# Side-chain changes in a nanobody against a LysR family substrate-binding protein

The nanobody covers a surface made mostly of charged loops, bordered by a helix and a strand, on a LysR family transcriptional regulator substrate-binding protein from Bacillales. All structures and outcomes described here are computed, and none rests on measured binding.

Target sequence: MYASIPLYREEYVLVVSEKHELATEDSISVNQLQSLPMIMYPKQFLGRRLLDAHSQQHGIHLNTVVETTTGPSLFRFVKANIGATLQPLPLSRSLDEPDLRIIPINDYPPTREIGIVYRADKYLSYAVQRFIETMVEKLKL

Starting nanobody (VHH): QVQLVESGGGLVQAEGSLRLSCLVSGDIFSRSTLGWYRQAPGKQREFVARILSDGGTKYADSVRGRFTISKDNSKKTLYLQMGSLQPEDTAVYYCRLFYRDSYWGQGTQVTVSS

A model of the two together, with the target as the first chain:
């Protein structure tokens, strides 16, 4: 049996090649995602299911032109300007790639919740309890 | 930390030329997309030209063949060579640097008299 402690939420952003037509926009609306060629993880991935649910909620149909299972492969297709992708902002900023651009969504960005998941039916060591307490103090907002 | 300073604007007669410069502070110049935008009185700011981190260029249709964008990574300076200027080119010209965030200069006035 698992329990969870929510810590914070992350917004998704559009990630495109520097050569992409949207690459110089300061931001886009969620409706501009309609019909963009997209590079996505397969439908069984949690991140993909979250994005599909968000798209359905906002009446948007994402045009997935490539499905791939790894981050390095996904960003290779994006760098080649084959399509755009949606990724969490912190992950996107960590890429440090001069041929990629990050475009915020200014109205209804998809979000994900980041938290701690643990076995509620198991004894937690003091070190693990201190780790959890520290993470809650530093990160939950 | 990142500052952009335009220079080279002024008054010029139609068919004349000007060269704009944009000096950029900071170490992200060579990794960034750089561009020129302009805003005429009573109009929205519009795209003029941009140069990619790898040197690839793009121009608005209204300036293609007349304007040339270039950069010098060692001097951290972006240039716009403007030729065959017309009164319709009269605007405040803005330098833009974009990598993860956008940075804008304060602008330099270009006035083309007939």
């Amino acid at each position: 049996m698992y329990a969870s402690i929510p810590l914070y939420r992350e917004e998704y952003v559009l990630v495109v090649s520097e050569k992409h037509e949207l690459a110089t926009e300061d931001s886009i609306s969620v409706n501009q995602l309609q019909s963009l060629p997209m590079i996505m993880y397969p439908k069984q991935f949690l991140g993909r299911r979250l994005l599909d649910a968000h798209s359905q909620q906002h009446g948007i149909h994402l045009n997935t032109v490539v499905e791939t299972t790894t981050g390095p492969s996904l960003f290779r297709f994006v760098k080649a300007n084959i399509g755009a992708t949606l990724q969490p902002l912190p992950l996107s900023r960590s890429l440090d790639e001069p041929d990629l651009r990050i475009i915020p969504i200014n109205d209804y960005p998809p979000t994900r919740e980041i938290g701690i998941v643990y076995r509620a039916d198991k004894y937690l060591s003091y070190a693990v309890q201190r780790f959890i307490e520290t993470m809650v103090e530093k990160l939950k907002l | 930390q990142v500052q952009l300073v335009e220079s080279g604007g002024g008054l010029v007669q139609a068919e004349g030329s000007l060269r704009l410069s944009c000096l950029v502070s900071g170490d992200i110049f060579s990794r960034s997309t750089l561009g020129w935008y302009r805003q005429a009185p009573g109009k929205q700011r519009e795209f003029v030209a941009r140069i990619l981190s790898d040197g690839g260029t793009k121009y608005a249709d209204s300036v293609r063949g007349r304007f040339t964008i270039s950069k010098d990574n060692s001097k951290k300076t972006l240039y716009l060579q403007m030729g065959s200027l017309q009164p319709e080119d009269t605007a405040v010209y803005y330098c833009r640097l974009f990598y993860r965030d956008s940075y804008w200069g304060q602008g330099t006035q270009v006035t083309v008299s007939s």

Residues are numbered sequentially along each chain, without an antibody numbering scheme. The covered surface includes target E18 and K19, the stretch from A23 to D26, helical R93, the loop around D96 and P98, and R101 on the strand. Each step alters the template, meaning the best design so far, and is compared with it. Every change is in the binder.

## Step 1: T33->N

Binder T33, in CDR1, hydrogen bonds to target E18 and R101. With asparagine in its place, predicted binding is weaker, and the starting template stays. The variant cannot be placed reliably on the target. Asparagine is also polar, but its longer, unbranched side chain may not meet both partners as the threonine hydroxyl does.

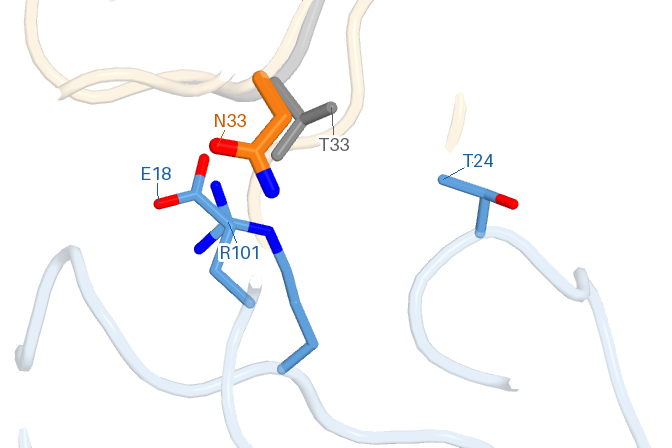
T33->N overlaid on the template's pose near target E18, T24 and R101, with the old side chain gray, the new one orange and target residues blue. Each close-up shows one of several predicted models, with close polar atoms joined by dashes; the discussion ignores those that don't recur across predictions.

## Step 2: S32->W/S102->D

Binder S32 in CDR1 only grazes target E18 and R101, while S102 in CDR3 hydrogen bonds to target D26. The pair is predicted to destabilize the complex and is dropped. No dependable binding geometry emerges. Tryptophan may be too bulky, or the new aspartate may repel target D26.

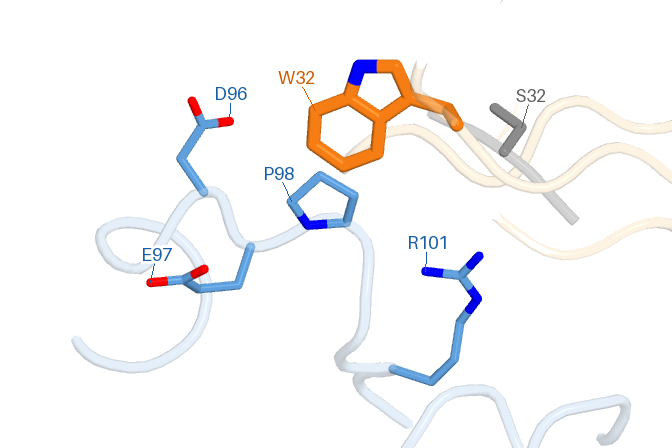
S32->W with target D96, E97, P98 and R101.

## Step 3: S32->A/G56->D

Binder S32 again gives up its hydroxyl at the fringe of target E18 and R101, and G56 in CDR2 has no consistent partner. Computed binding goes down, so the template is retained. The variant's position is uncertain, and the sparse original contacts do not explain the loss.

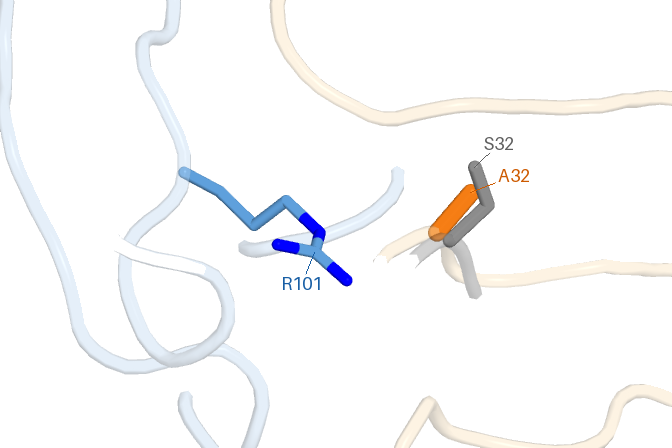
S32->A beside target R101.

## Step 4: D54->L/D101->S

Both binder aspartates form salt bridges, D54 in CDR2 with target K19 and D101 in CDR3 with target R93. The modelled interface deteriorates, and neither change is kept. The model finds no convincing arrangement. Removing two charge pairs is a plausible cause, though their shares cannot be separated.

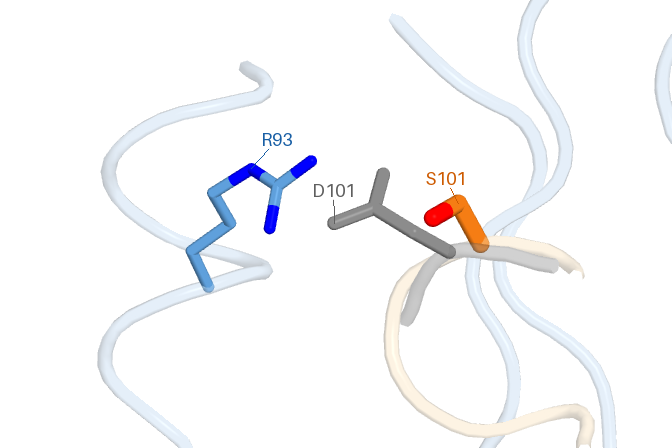
D101->S overlaid on the template's pose beside target R93.

## Step 5: L52->I/R100->I

Binder L52 in CDR2 rests against target E18 and K19. Binder R100 in CDR3 forms a salt bridge with target D96 and lies along target R93, hydrogen bonding to its backbone despite their like charges. Predicted binding is weaker for this variant, which is set aside. Its placement is unreliable. Isoleucine cannot reproduce the arginine's polar contacts, and its branching might also fit poorly at position 52.

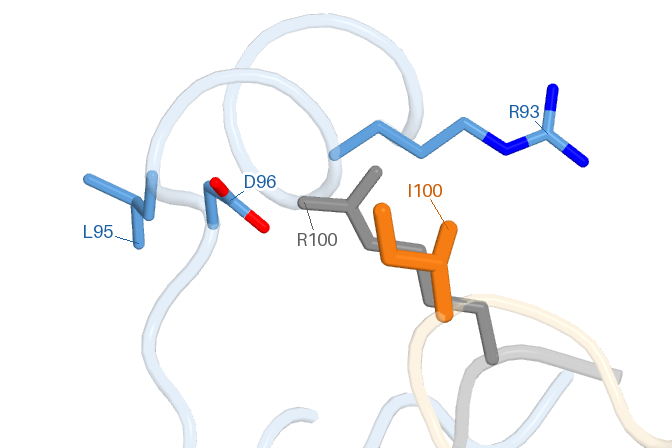
R100->I with target R93, L95 and D96.

## Step 6: S53->H

Binder S53 in CDR2 hydrogen bonds to target E18, with both a side-chain and a backbone link. Computed binding goes up sharply, and the variant becomes the template.

H53 preserves those links, adds hydrogen bonds to target D99 and the backbone of target P98, and packs against all three residues. Binder T33 also settles against target E18. The imidazole ring probably suits this acidic spot because it offers both polar nitrogens and a packing face, spanning two loops where serine reaches only one.

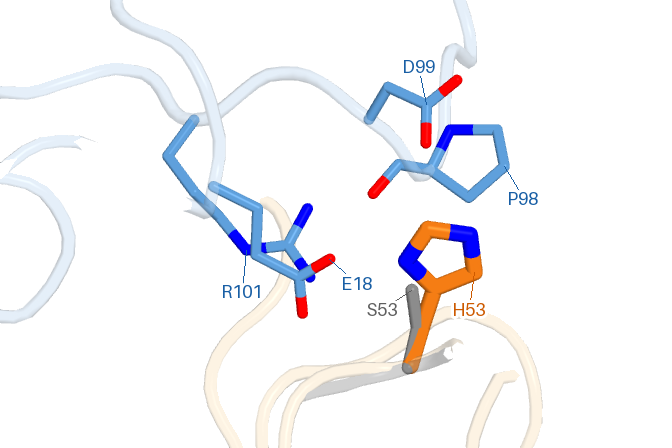
S53->H with target E18, P98, D99 and R101.

## Step 7: G56->D

Binder G56 has no lasting contact with the target. With aspartate there, predicted binding is essentially unchanged, and the template stands. D56 only brushes target K19 and forms no salt bridge, which may be why the added charge brings little. Elsewhere, binder Y99 loses its packing on target P98, and the like charges of binder R100 and target R93 draw close.

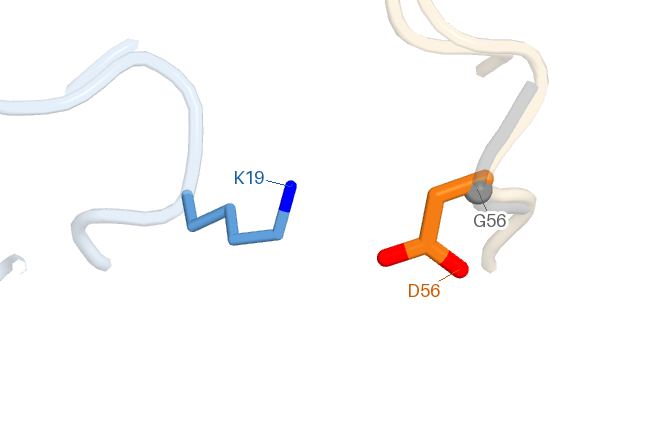
G56->D beside target K19.

## Step 8: R31->G/D101->R

Binder R31 in CDR1 forms a salt bridge with target D96, lies against P98 and makes a backbone hydrogen bond to R101. Binder D101 pairs with target R93. These changes are predicted to destabilize the complex severely and are discarded. No trustworthy model of the bound state results. Glycine removes a charge pair and its packing, while the new arginine would face another positive charge, so either could be responsible.

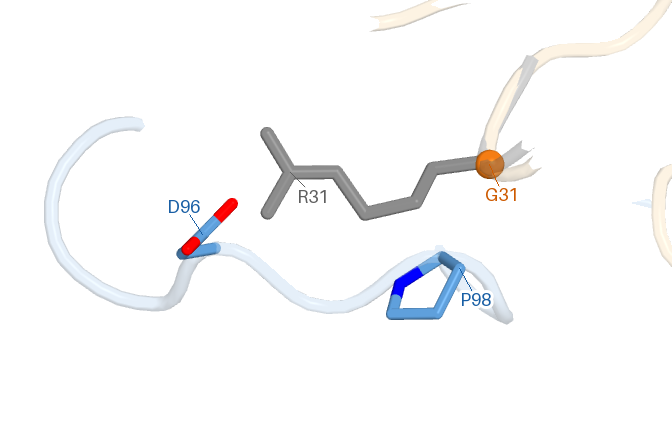
R31->G overlaid on the template's pose near target D96 and P98.

## Step 9: R31->Y/H53->W

Binder R31 engages target D96, P98 and R101, and binder H53 links target E18 to P98 and D99. The modelled interface deteriorates greatly, leaving the template as it is. The variant has no well-defined position on the target. Tyrosine cannot form the salt bridge, and tryptophan may be too large for the histidine's niche or unable to match its hydrogen bonds.

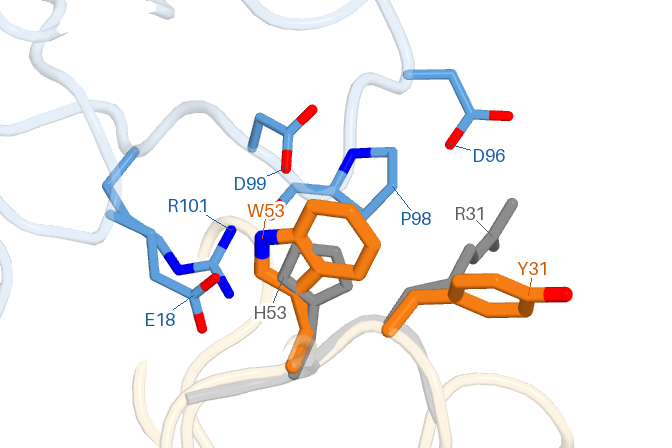
R31->Y/H53->W overlaid on the template's pose with target E18, D96, P98, D99 and R101.

## Step 10: L52->F/G56->D

Binder L52 lies against target E18 and K19, and binder G56 is without a regular partner. Predicted binding is stronger, and both changes enter the template.

F52 covers the same two residues, while D56 now packs against target K19 and forms a salt bridge with it. Binder R50 gains contact with target T24, and binder Y99 shifts from target P98 to R101, although the bridge from binder D101 to target R93 is lost. Since G56->D alone is neutral on the same template, the phenylalanine appears necessary, either for its own packing or for helping the aspartate meet the lysine.

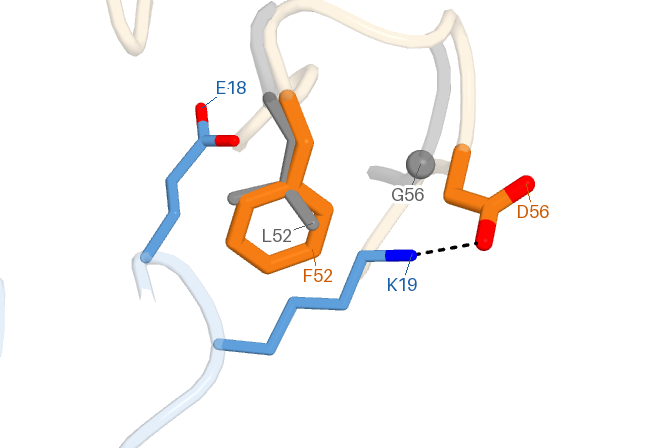
L52->F/G56->D with target E18 and K19.

## Step 11: F52->Y/F98->I

Binder F52 sits on target E18 and K19, and F98 in CDR3 contacts target A23, T24, R101 and I103. The modelled interface improves, so this pair is carried forward.

Y52 keeps the same partners. The smaller I98 packs only on target T24 but makes a backbone hydrogen bond to target R101. Binder D101 regains its bridge to target R93, while binder Y99 leaves target R101. A more compact residue may let CDR3 seat better, but neither change is tested alone.

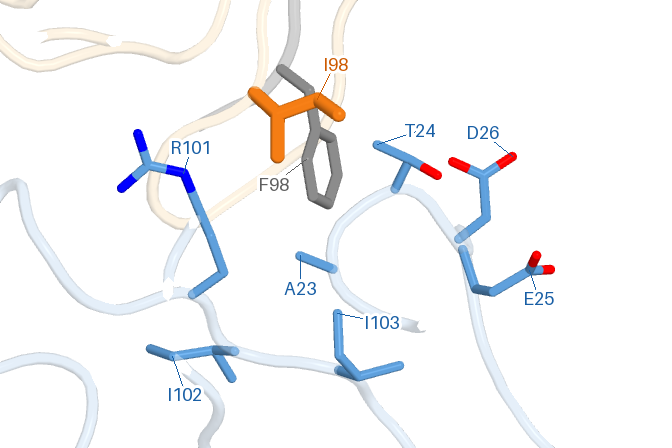
F98->I with target A23 to D26 and R101 to I103.

## Step 12: Y52->G/Y99->R

Binder Y52 covers target E18 and K19. Binder Y99 in CDR3 hydrogen bonds to target D96 and to the backbone of D96 and E97, and rests on E97. Computed binding goes down, and both tyrosines stay.

G52 hardly reaches target E18, and R99 offers only a salt bridge to target D96. Binder D56 loses its bridge to target K19, and binder D54 comes near the like charge of target E18. The new charge pair apparently cannot compensate for the lost packing and hydrogen bonds.

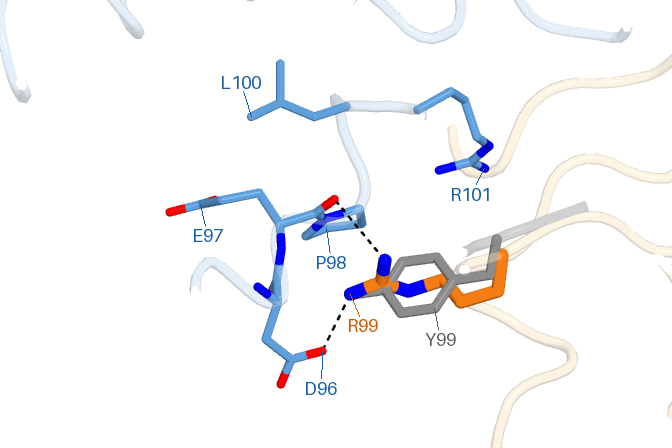
Y99->R with target D96, E97, P98, L100 and R101.

## Step 13: Y52->W/D56->Y

Binder Y52 lies over target E18 and K19, and binder D56 packs and pairs with that lysine. The substitutions are predicted to destabilize the complex and are not adopted. W52 keeps the packing and adds a hydrogen bond to the backbone of target E18, but Y56 scarcely meets target K19. The lost salt bridge is a likely cost, though the bulk of tryptophan could contribute.

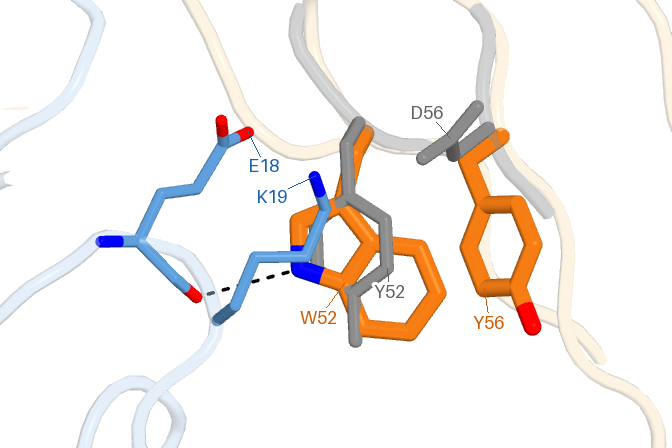
Y52->W/D56->Y with target E18 and K19.

## Step 14: S32->A

Binder S32 makes only glancing contact with target E18 and R101. Computed binding holds about level, and the template keeps its serine. A32 is equally peripheral, suggesting that the hydroxyl matters little here. Both changes from step 3 are thus neutral singly on later templates, so their joint cost may reflect the combination or the starting background.

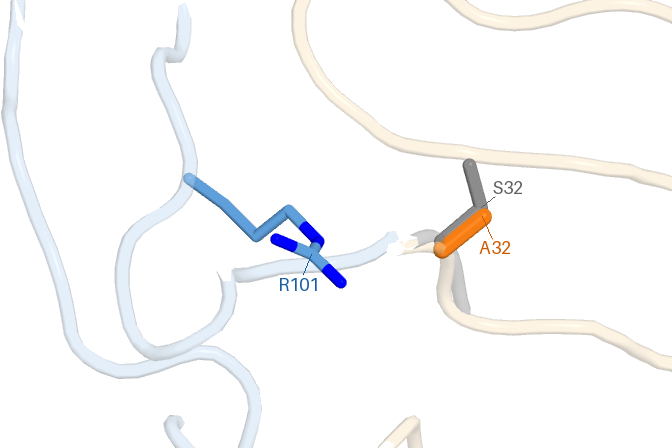
S32->A beside target R101.

## Step 15: T33->R/R100->Y

Binder T33 hydrogen bonds to target E18 and R101 and packs on E18. Binder R100 bridges to target D96, rests on target R93 and hydrogen bonds to its backbone. Predicted binding is much weaker, and the template is unchanged.

R33 gains a salt bridge to target E18 and bonds to the backbone of E18 and A23, but presses against the like-charged target R101. Y100 contacts target R93, D96, R101 and I102, without a salt bridge. Binder H53 loses its backbone links with target E18 and P98, binder R31 loses its link to target R101, and binder D54 approaches target E18. The new contacts seem to come at the expense of better-placed ones.

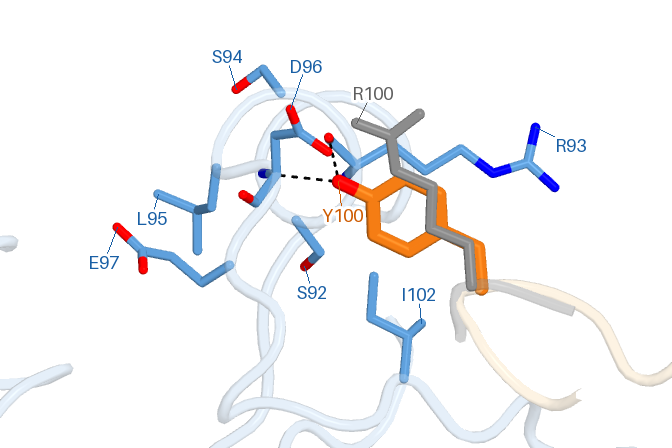
R100->Y with target S92 to E97 and I102.

## Step 16: R96->N/Y99->G

Binder R96 in CDR3 forms a salt bridge with target D26 and hydrogen bonds to the backbone of target T24. Binder Y99 holds target D96 and E97. Computed binding goes down steeply, and the pair is rejected. The model cannot settle on a bound position. Asparagine lacks arginine's reach and charge, and glycine removes the ring and may loosen CDR3, so both could contribute.

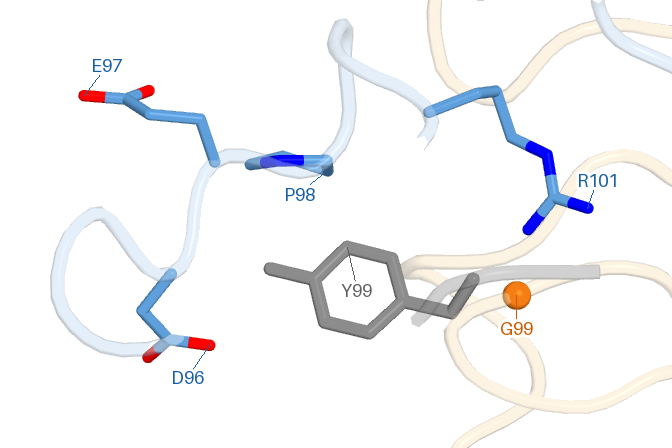
Y99->G with target D96, E97, P98 and R101.

## The resulting design and the target's preferences

The best design comes from step 11 and carries L52->Y/S53->H/G56->D/F98->I. Its interface is modelled with confidence, and its predicted binding is far stronger than that of the starting nanobody.

Final sequence: QVQLVESGGGLVQAEGSLRLSCLVSGDIFSRSTLGWYRQAPGKQREFVARIYHDGDTKYADSVRGRFTISKDNSKKTLYLQMGSLQPEDTAVYYCRLIYRDSYWGQGTQVTVSS

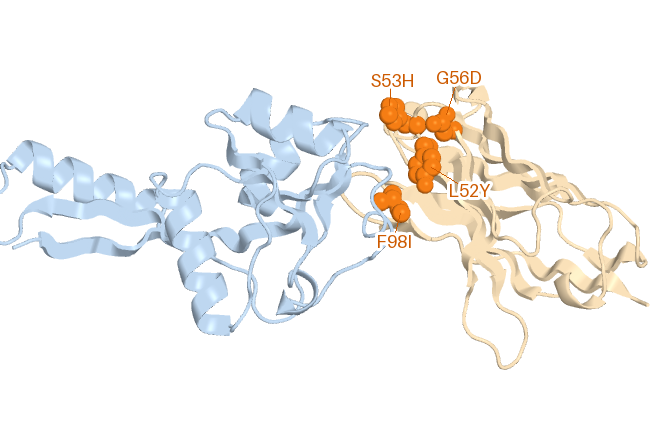
The whole final complex, with the target pale blue, the binder pale orange and side chains that differ from the start as orange spheres.

The predictions most clearly favor histidine at binder position 53, joining target E18 to P98 and D99. Around it they favor a small hydroxyl residue at 33, between target E18 and R101, and, on evidence from paired changes, phenylalanine or tyrosine at 52 with aspartates at 54 and 56 facing target K19.

Across the rest of the site, the favored designs match charges: binder R31 and R100 with target D96, binder R96 with target D26, and binder D101 with target R93. Binder Y99 holds the target's D96 and E97 backbone, a compact isoleucine suffices at binder 98, and binder 32 accepts serine or alanine in the final template. Most of these assignments also rest on combined changes.

The predictions argue against removing salt bridges, placing like charges face to face, cutting contact residues down to glycine, and adding bulk that disturbs the hydrogen bonds around binder T33 and H53.